Scientist: The target is the head-tail joining protein, with this sequence: MSLQARLDEAEHAYHQIQTGTMAVSIQKGDRRVEYNRANVHELRAYIDDLKMQLGITNVRRRRPAGVGF

The starting design is a minibinder of 94 residues: SSEYLRREFEEILRYLKSKGLSDEKLRKIEEIFDSFGDEFKEVILRVLEKQREKGKPAETLYNFVVLAAEDAEIMDDEEFLEHLKSLEKVVEAQ

Predicted structure:
Amino acid sequence: MSLQARLDEAEHAYHQIQTGTMAVSIQKGDRRVEYNRANVHELRAYIDDLKMQLGITNVRRRRPAGVGF
Amino acid sequence: SSEYLRREFEEILRYLKSKGLSDEKLRKIEEIFDSFGDEFKEVILRVLEKQREKGKPAETLYNFVVLAAEDAEIMDDEEFLEHLKSLEKVVEAQ
């Protein structure tokens, strides 16, 4: 499964959770991993990692308000 | 901020309260909403209104707002605006 295909699957799952689907699963290697509201931060981290590997976005966090560096 | 955006958001708050969302959670999403500029407020409201029209549980609307605040911390403004527009289309299709 290509990196782009993995990103597409993961982003679709994230959109579904954010708009009310209770649980979604995605394929990671030989395993399916289930995501829900309780572990959605792991899915978001996975998406950011895929984007970084593909070189399609800057995944560094924005500075919090009032912090220069 | 325009009076229109505030008025529309207050209708969402009344709806969420009527569906049992706690006062603590209502205050949290109000704080988040107020932190955004008007262009983002507009799209966030469209997503909230569509979710209400689809009959989504109050916790679903709350969850969307909380996650949107977190998304704003890691996306630039262009990415975040496009992300919100994509969510609007996803809800429309549901």
């Amino acid at each position: 499964m290509s990196l782009q295909a993995r990103l597409d699957e993961a982003e679709h799952a994230y959109h579904q959770i954010q708009t009310g689907t209770m649980a979604v699963s995605i394929q990671k290697g030989d395993r399916r991993v289930e995501y829900n509201r309780a572990n959605v931060h792991e899915l978001r981290a996975y998406i950011d990692d895929l984007k970084m590997q593909l070189g399609i976005t800057n995944v560094r966090r924005r500075r919090p308000a009032g912090v220069g560096f | 901020s325009s009076e229109y955006l505030r008025r529309e958001f207050e209708e969402i708050l009344r709806y969420l309260k009527s569906k049992g969302l706690s006062d603590e959670k209502l205050r949290k999403i109000e704080e988040i909403f107020d932190s955004f500029g008007d262009e983002f407020k507009e799209v966030i409201l469209r997503v909230l209104e569509k979710q209400r029209e689809k009959g989504k549980p109050a916790e679903t609307l709350y969850n969307f707002v909380v996650l949107a605040a977190e998304d704003a911390e890691i996306m630039d403004d262009e990415e975040f605006l496009e992300h919100l527009k994509s969510l609007e289309k996803v809800v429309e299709a549901q």

How does it sit on the target?

Colleague: The structures, and every verdict on whether binding rises, falls or holds, are computed rather than measured. The binder mainly uses its fourth and fifth helices. On helix 4, T60 rests against target G20, N63 against target R37, and F64 and L67 against target Q18, while E70 and D71 pair with target R44. On helix 5, H83, L87, V90 and V91 cover the target's Y14, H15, Q18 and T19. The binder's loop residues K56 and Q94 hydrogen-bond to target T19.

Scientist: How does the E70W design compare with the starting design in affinity?

Colleague: It is predicted to fall short. Binder E70 hydrogen-bonds to target H41 and lies against target R44, forming a salt bridge. Tryptophan is bulky and uncharged, so it cannot keep that bridge. The mutant has no reliable placement on the target, which leaves that explanation an inference.

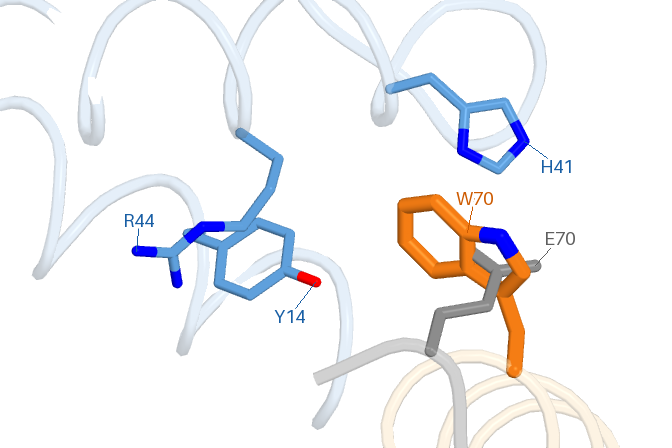
E70W is shown with the old side chain in gray, the new one in orange, and target Y14, H41 and R44 in blue. Each close-up shows one of several predicted models, with close polar atoms joined by dashes; a bond that most other predictions lack is treated as absent in the text.

Scientist: Does E70Q help or hurt?

Colleague: It hurts, by the prediction. Glutamine keeps roughly the shape of glutamate and can still hydrogen-bond, but it is neutral. Its contacts are uncertain, though the loss suggests that negative charge beside target R44 matters.

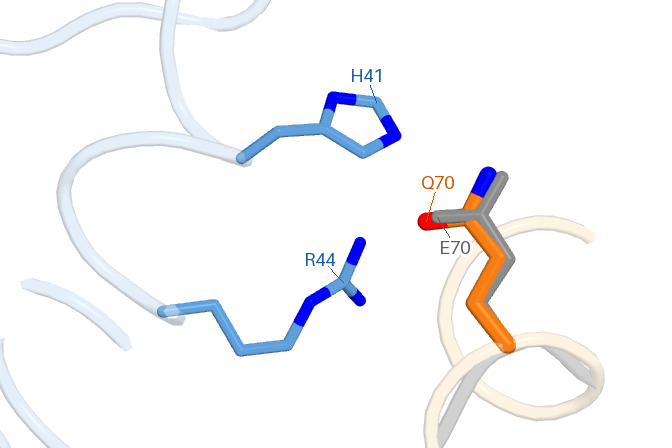
E70Q is laid onto the earlier design's pose, beside target H41 and R44.

Scientist: Will E70N with L87R let the binder engage the target more strongly?

Colleague: No, far less strongly in the model, and the arrangement is unresolved. Asparagine removes the charge at binder position 70. Arginine puts a long, charged chain where binder L87 nestles against target H15, Q18 and T19. Either could do harm, and their shares cannot be separated.

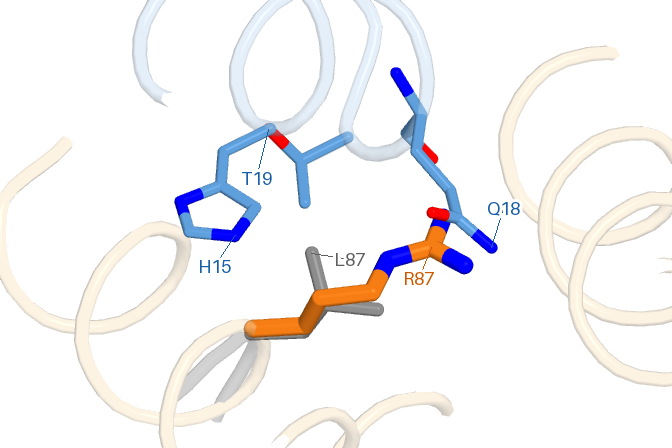
L87R is laid onto the earlier design's pose, beside target H15, Q18 and T19.

Scientist: After A72D and D77Y, does the binder bind more or less avidly?

Colleague: Much less avidly, the prediction says. Binder A72, on helix 4, only grazes target R62, and binder D77, on helix 5, has no lasting contact. With no dependable picture of the mutant complex, the contacts don't explain so large a loss.

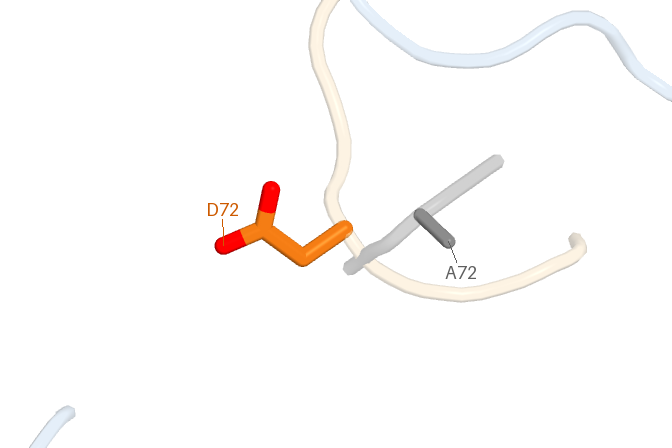
A72D is shown with no target residue close enough to draw.

Scientist: Should I worry about what S35E does to binding?

Colleague: No, it is predicted to leave binding about the same. Binder S35, on helix 2, has no regular partner on the target. The glutamate gains a hydrogen bond to target G68, but it runs between backbones and doesn't use the new side chain. The mutation is not kept.

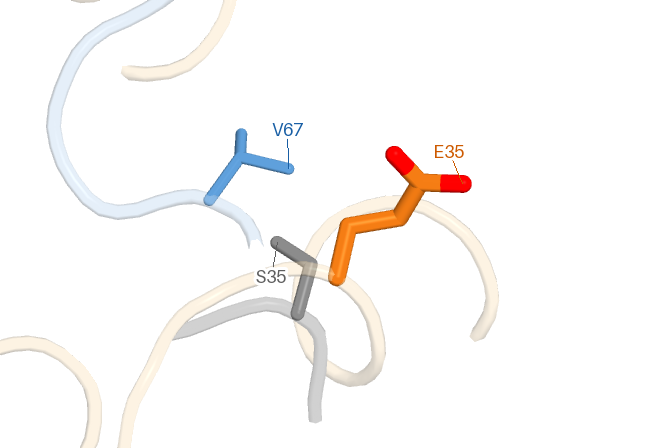
S35E is shown with target V67.

Scientist: Would I74L bind better or worse than the best design so far?

Colleague: Worse, as modelled. Binder I74, on helix 4, brushes target R44, D48, N58, R60 and R61. Leucine has the same size but branches differently, so shape may matter here, though its own position is uncertain.

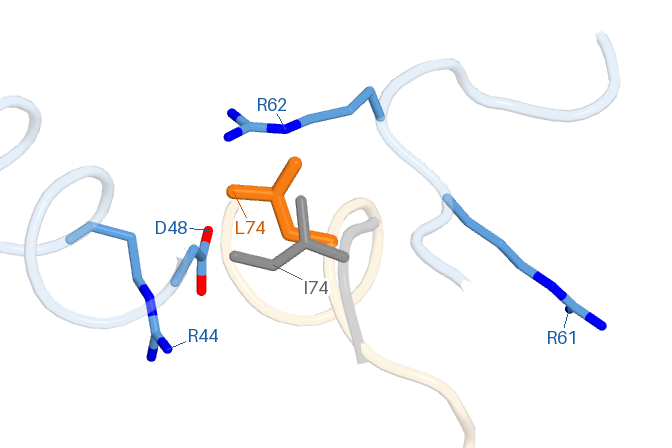
I74L is shown with target R44, D48, R61 and R62.

Scientist: How does M75E compare in affinity with the best design so far?

Colleague: Its predicted affinity falls short. Binder M75 lies in a loop without a stable target contact, and the mutant cannot be placed with confidence. The contacts offer no explanation.

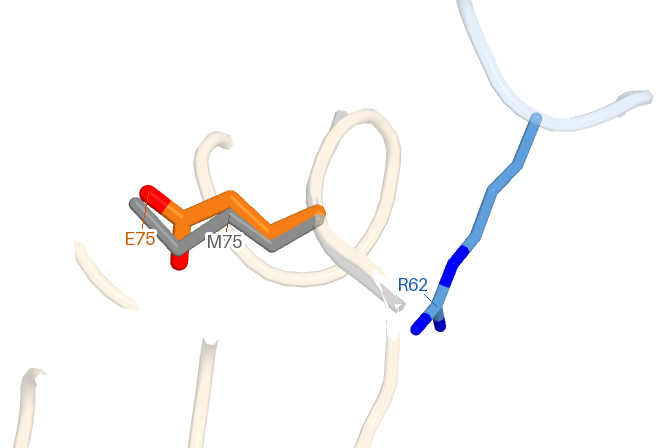
M75E is laid onto the earlier design's pose, beside target R62.

Scientist: Does H83Q help or hurt?

Colleague: It is predicted to hurt badly. Binder H83 leans on target Y14 and hydrogen-bonds to target Q18. Glutamine could offer a hydrogen bond, but has no ring to set against the tyrosine. That may be the trouble, although the new contacts are unknown.

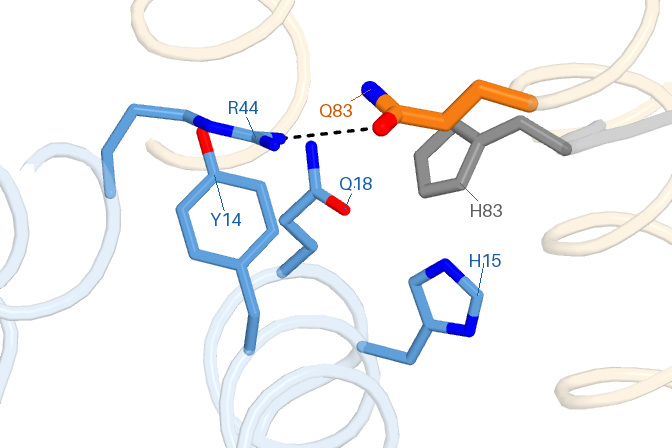
H83Q is shown with target Y14, H15, Q18 and R44.

Scientist: Will E73K let the binder engage more strongly?

Colleague: No, less strongly in the prediction. Binder E73, on helix 4, lightly touches target R61 and R62. Lysine reverses the charge near those arginines, so repulsion is plausible, but there is no trustworthy pose to confirm it.

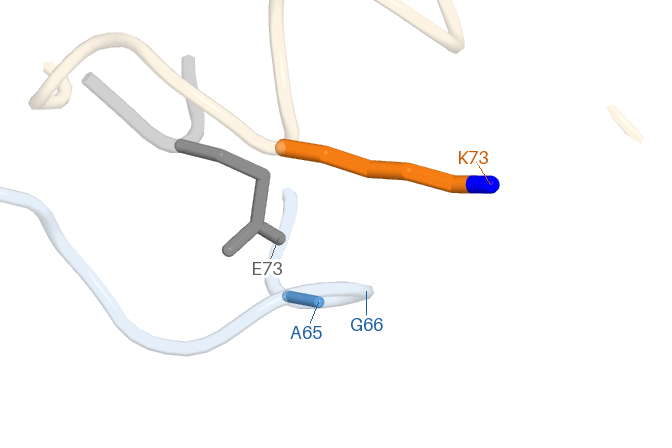
E73K is shown with target A65 and G66.

Scientist: After E70S, is binding more or less avid?

Colleague: Less avid, it seems from the model, which leaves the docking unsettled. Serine is neutral and probably too short to reach target H41 and R44. Like the other replacements of binder E70, it gives up the charge needed for the salt bridge.

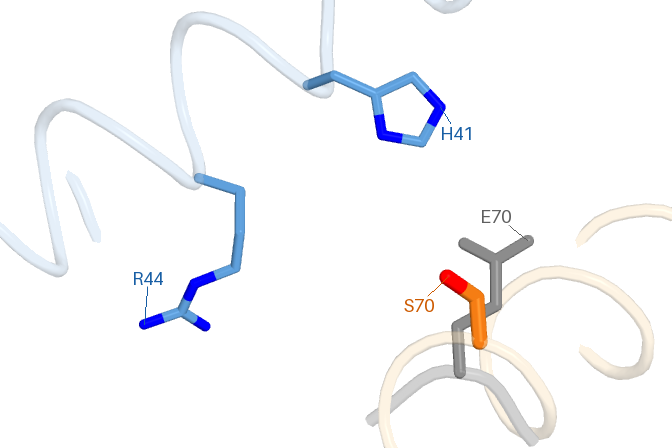
E70S is shown with target H41 and R44.

Scientist: Is E70Y together with I74F any cause for concern?

Colleague: Yes, binding is predicted to worsen sharply. The binder loses the acid that pairs with target R44 and gains large rings on neighbouring turns of helix 4. Crowding may add to the lost charge, but the geometry is uncertain and neither mutation appears alone.

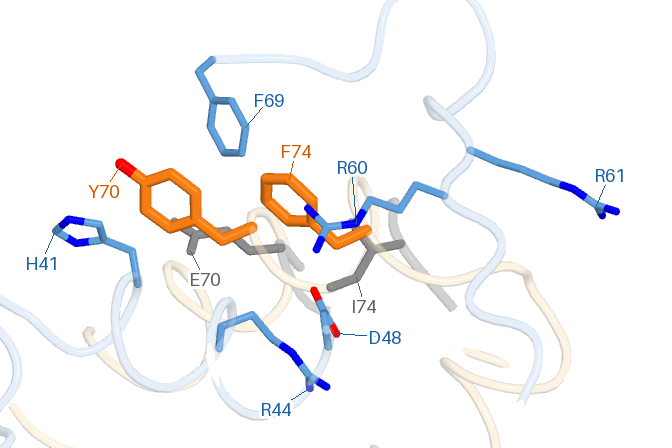
I74F and E70Y are shown with target H41, R44, D48, R60, R61 and F69.

Scientist: Would A68K bind better or worse than the best design so far?

Colleague: Far worse, as computed. Binder A68, on helix 4, only just reaches target Q18. Where the lysine would settle is unclear, but its positive charge may be hard to accommodate so close to the interface.

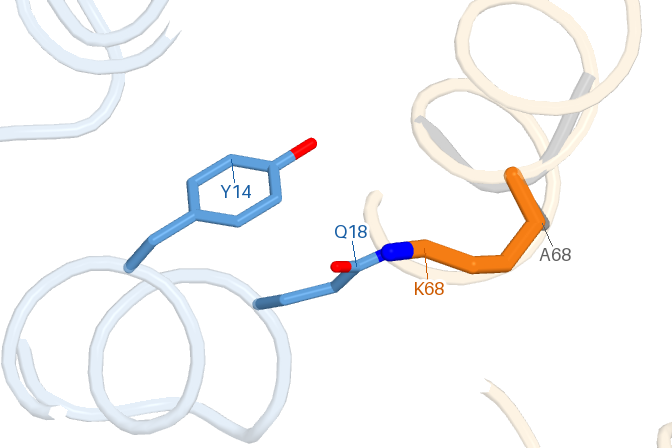
A68K is laid onto the earlier design's pose, beside target Y14 and Q18.

Scientist: I would like to know how D71E compares in affinity.

Colleague: It is predicted to fall far short. Binder D71 hydrogen-bonds to target Y14 and Q18, sits against that tyrosine, and forms a salt bridge with target R44. Glutamate keeps the charge and adds one carbon. No firm pose emerges, but the result suggests this network needs aspartate's exact reach.

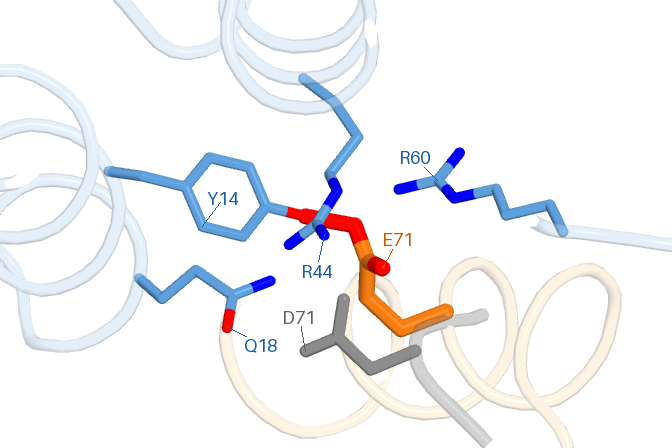
D71E is shown with target Y14, Q18, R44 and R60.

Scientist: Do D71H and E79H together help or hurt?

Colleague: They hurt greatly in the prediction, and neither histidine can be located reliably. Binder E79, on helix 5, has no persistent target contact here. Disrupting the network around binder D71 is therefore the likelier cause, though the pair cannot prove it.

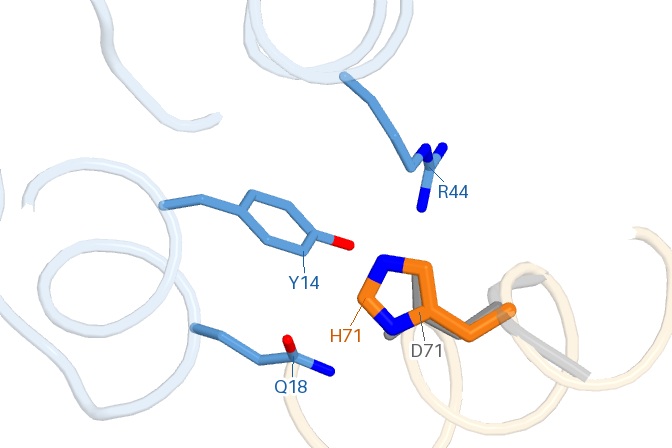
D71H is laid onto the earlier design's pose, beside target Y14, Q18 and R44.

Scientist: Will L67F let the binder engage the target more strongly?

Colleague: Yes, more strongly in the model, and it replaces the starting design as the best so far. The leucine rests on target Q18, while phenylalanine keeps that contact and also reaches target R37. Elsewhere, binder T60, F64 and E70 stop packing against target G20, Q18 and R44, respectively. The broad ring apparently covers this patch well enough to outweigh those losses.

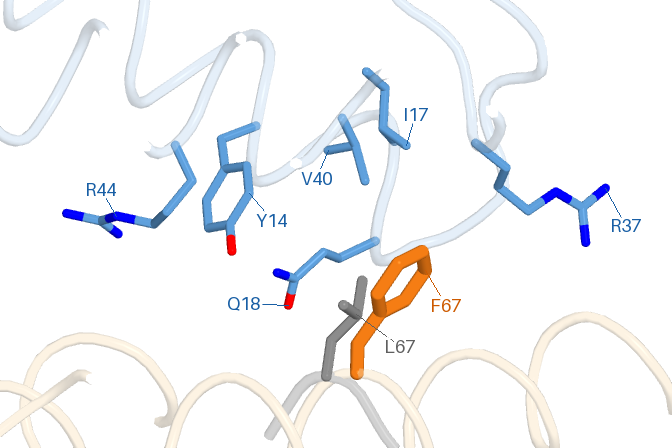
L67F is shown with target Y14, I17, Q18, R37, V40 and R44.

Scientist: After I74D is added to that design, does it bind more or less avidly?

Colleague: Much less avidly, by the prediction. In the L67F design, binder I74 presses against target R44 and R60. An acid might seem suited to arginines, but their long chains also offer surface for nonpolar packing. Aspartate probably sacrifices that, although its placement is in doubt. Isoleucine stays.

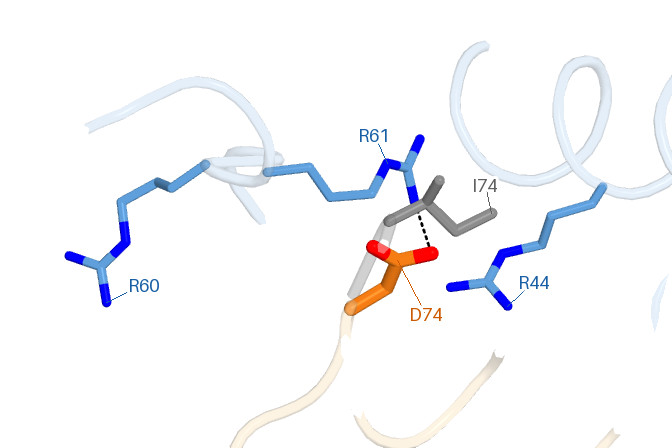
I74D is shown with target R44, R60 and R61.

Scientist: Should I worry about what N63D does to binding?

Colleague: No, it is expected to enhance it. Binder N63 lies against target R37. Aspartate, nearly the same shape, preserves that contact and adds a salt bridge, which probably accounts for the gain even though binder D76 loses its contact with target R61. N63D is carried forward with L67F.

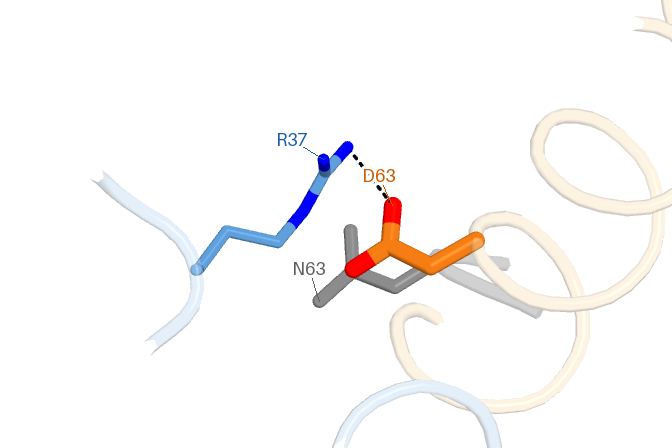
N63D is shown with target R37.

Scientist: Would A68Q with A72W bind better or worse than the best design so far?

Colleague: Better, as modelled, and both are kept. Neither alanine has a consistent target contact in that design. Now binder Q68 hydrogen-bonds to target Q18, and binder W72 lies against target F69. The longer side chains seem to span gaps that alanine leaves open, but neither can take the credit alone.

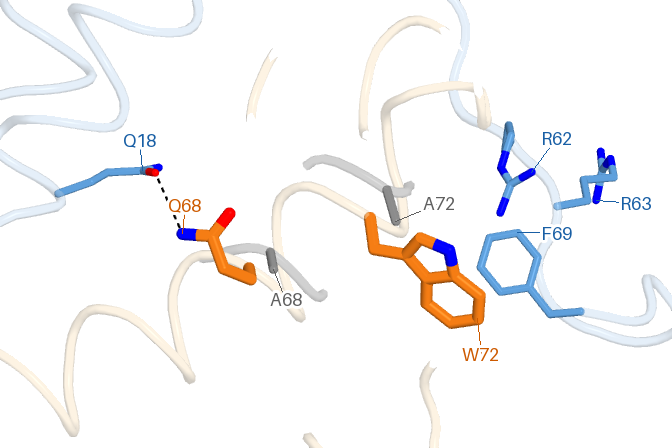
A72W and A68Q are shown with target Q18, R62, R63 and F69.

Scientist: How does S35E on this background compare in affinity?

Colleague: It is predicted to match the best design so far closely. Neither serine nor glutamate holds a target contact here, which fits the lack of change. Serine stays.

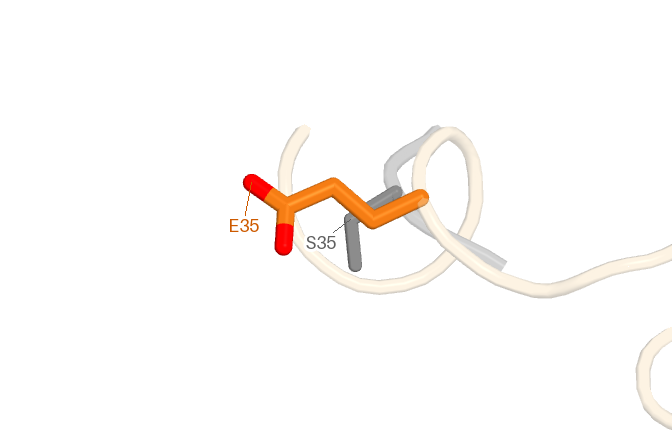
S35E is shown with no target residue near enough to draw.

Scientist: Which design is best overall?

Colleague: The one carrying N63D, L67F, A68Q and A72W: SSEYLRREFEEILRYLKSKGLSDEKLRKIEEIFDSFGDEFKEVILRVLEKQREKGKPAETLYDFVVFQAEDWEIMDDEEFLEHLKSLEKVVEAQ

It is predicted to bind far better than the start, and its interface is modelled with confidence.

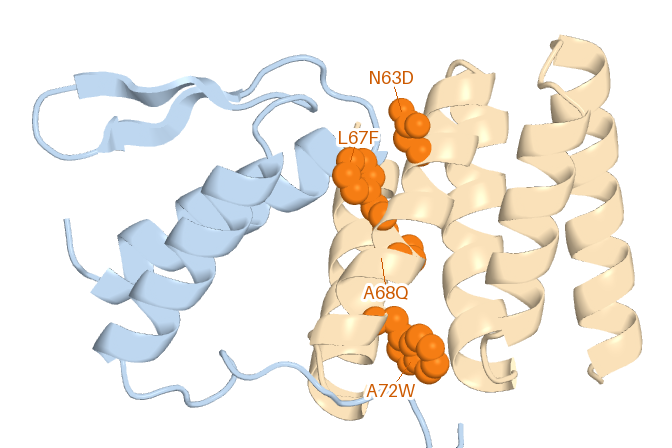
The final complex is shown with the target in pale blue, the binder in pale orange, and side chains that differ from the start as orange spheres.

Scientist: What does this target want from a binder?

Colleague: The predictions favor a close fit around target Y14 and Q18, with aspartate at binder position 71 and histidine at 83. They favor phenylalanine at 67, which finally rests on target Q18 and V40, and aspartate at 63 facing target R37. Glutamine at 68 and tryptophan at 72 are supported as a pair. Isoleucine at 74 packs against target R44, while the binder's nonpolar L87, V90 and V91 cover target H15, Q16 and T19, and its K56 and Q94 hydrogen-bond to that threonine.

Acids also suit binder positions 73 and 79, which end up paired with target R61 and K51. Glutamate at 70 is favored in the starting design, although it has no steady contact in the final one. The predictions argue against lysine at 68 or 73, aspartate at 74, and even mild substitutions such as D71E, H83Q and I74L. Negative charge appears to suit this arginine-rich surface where the side chain's length and shape also fit.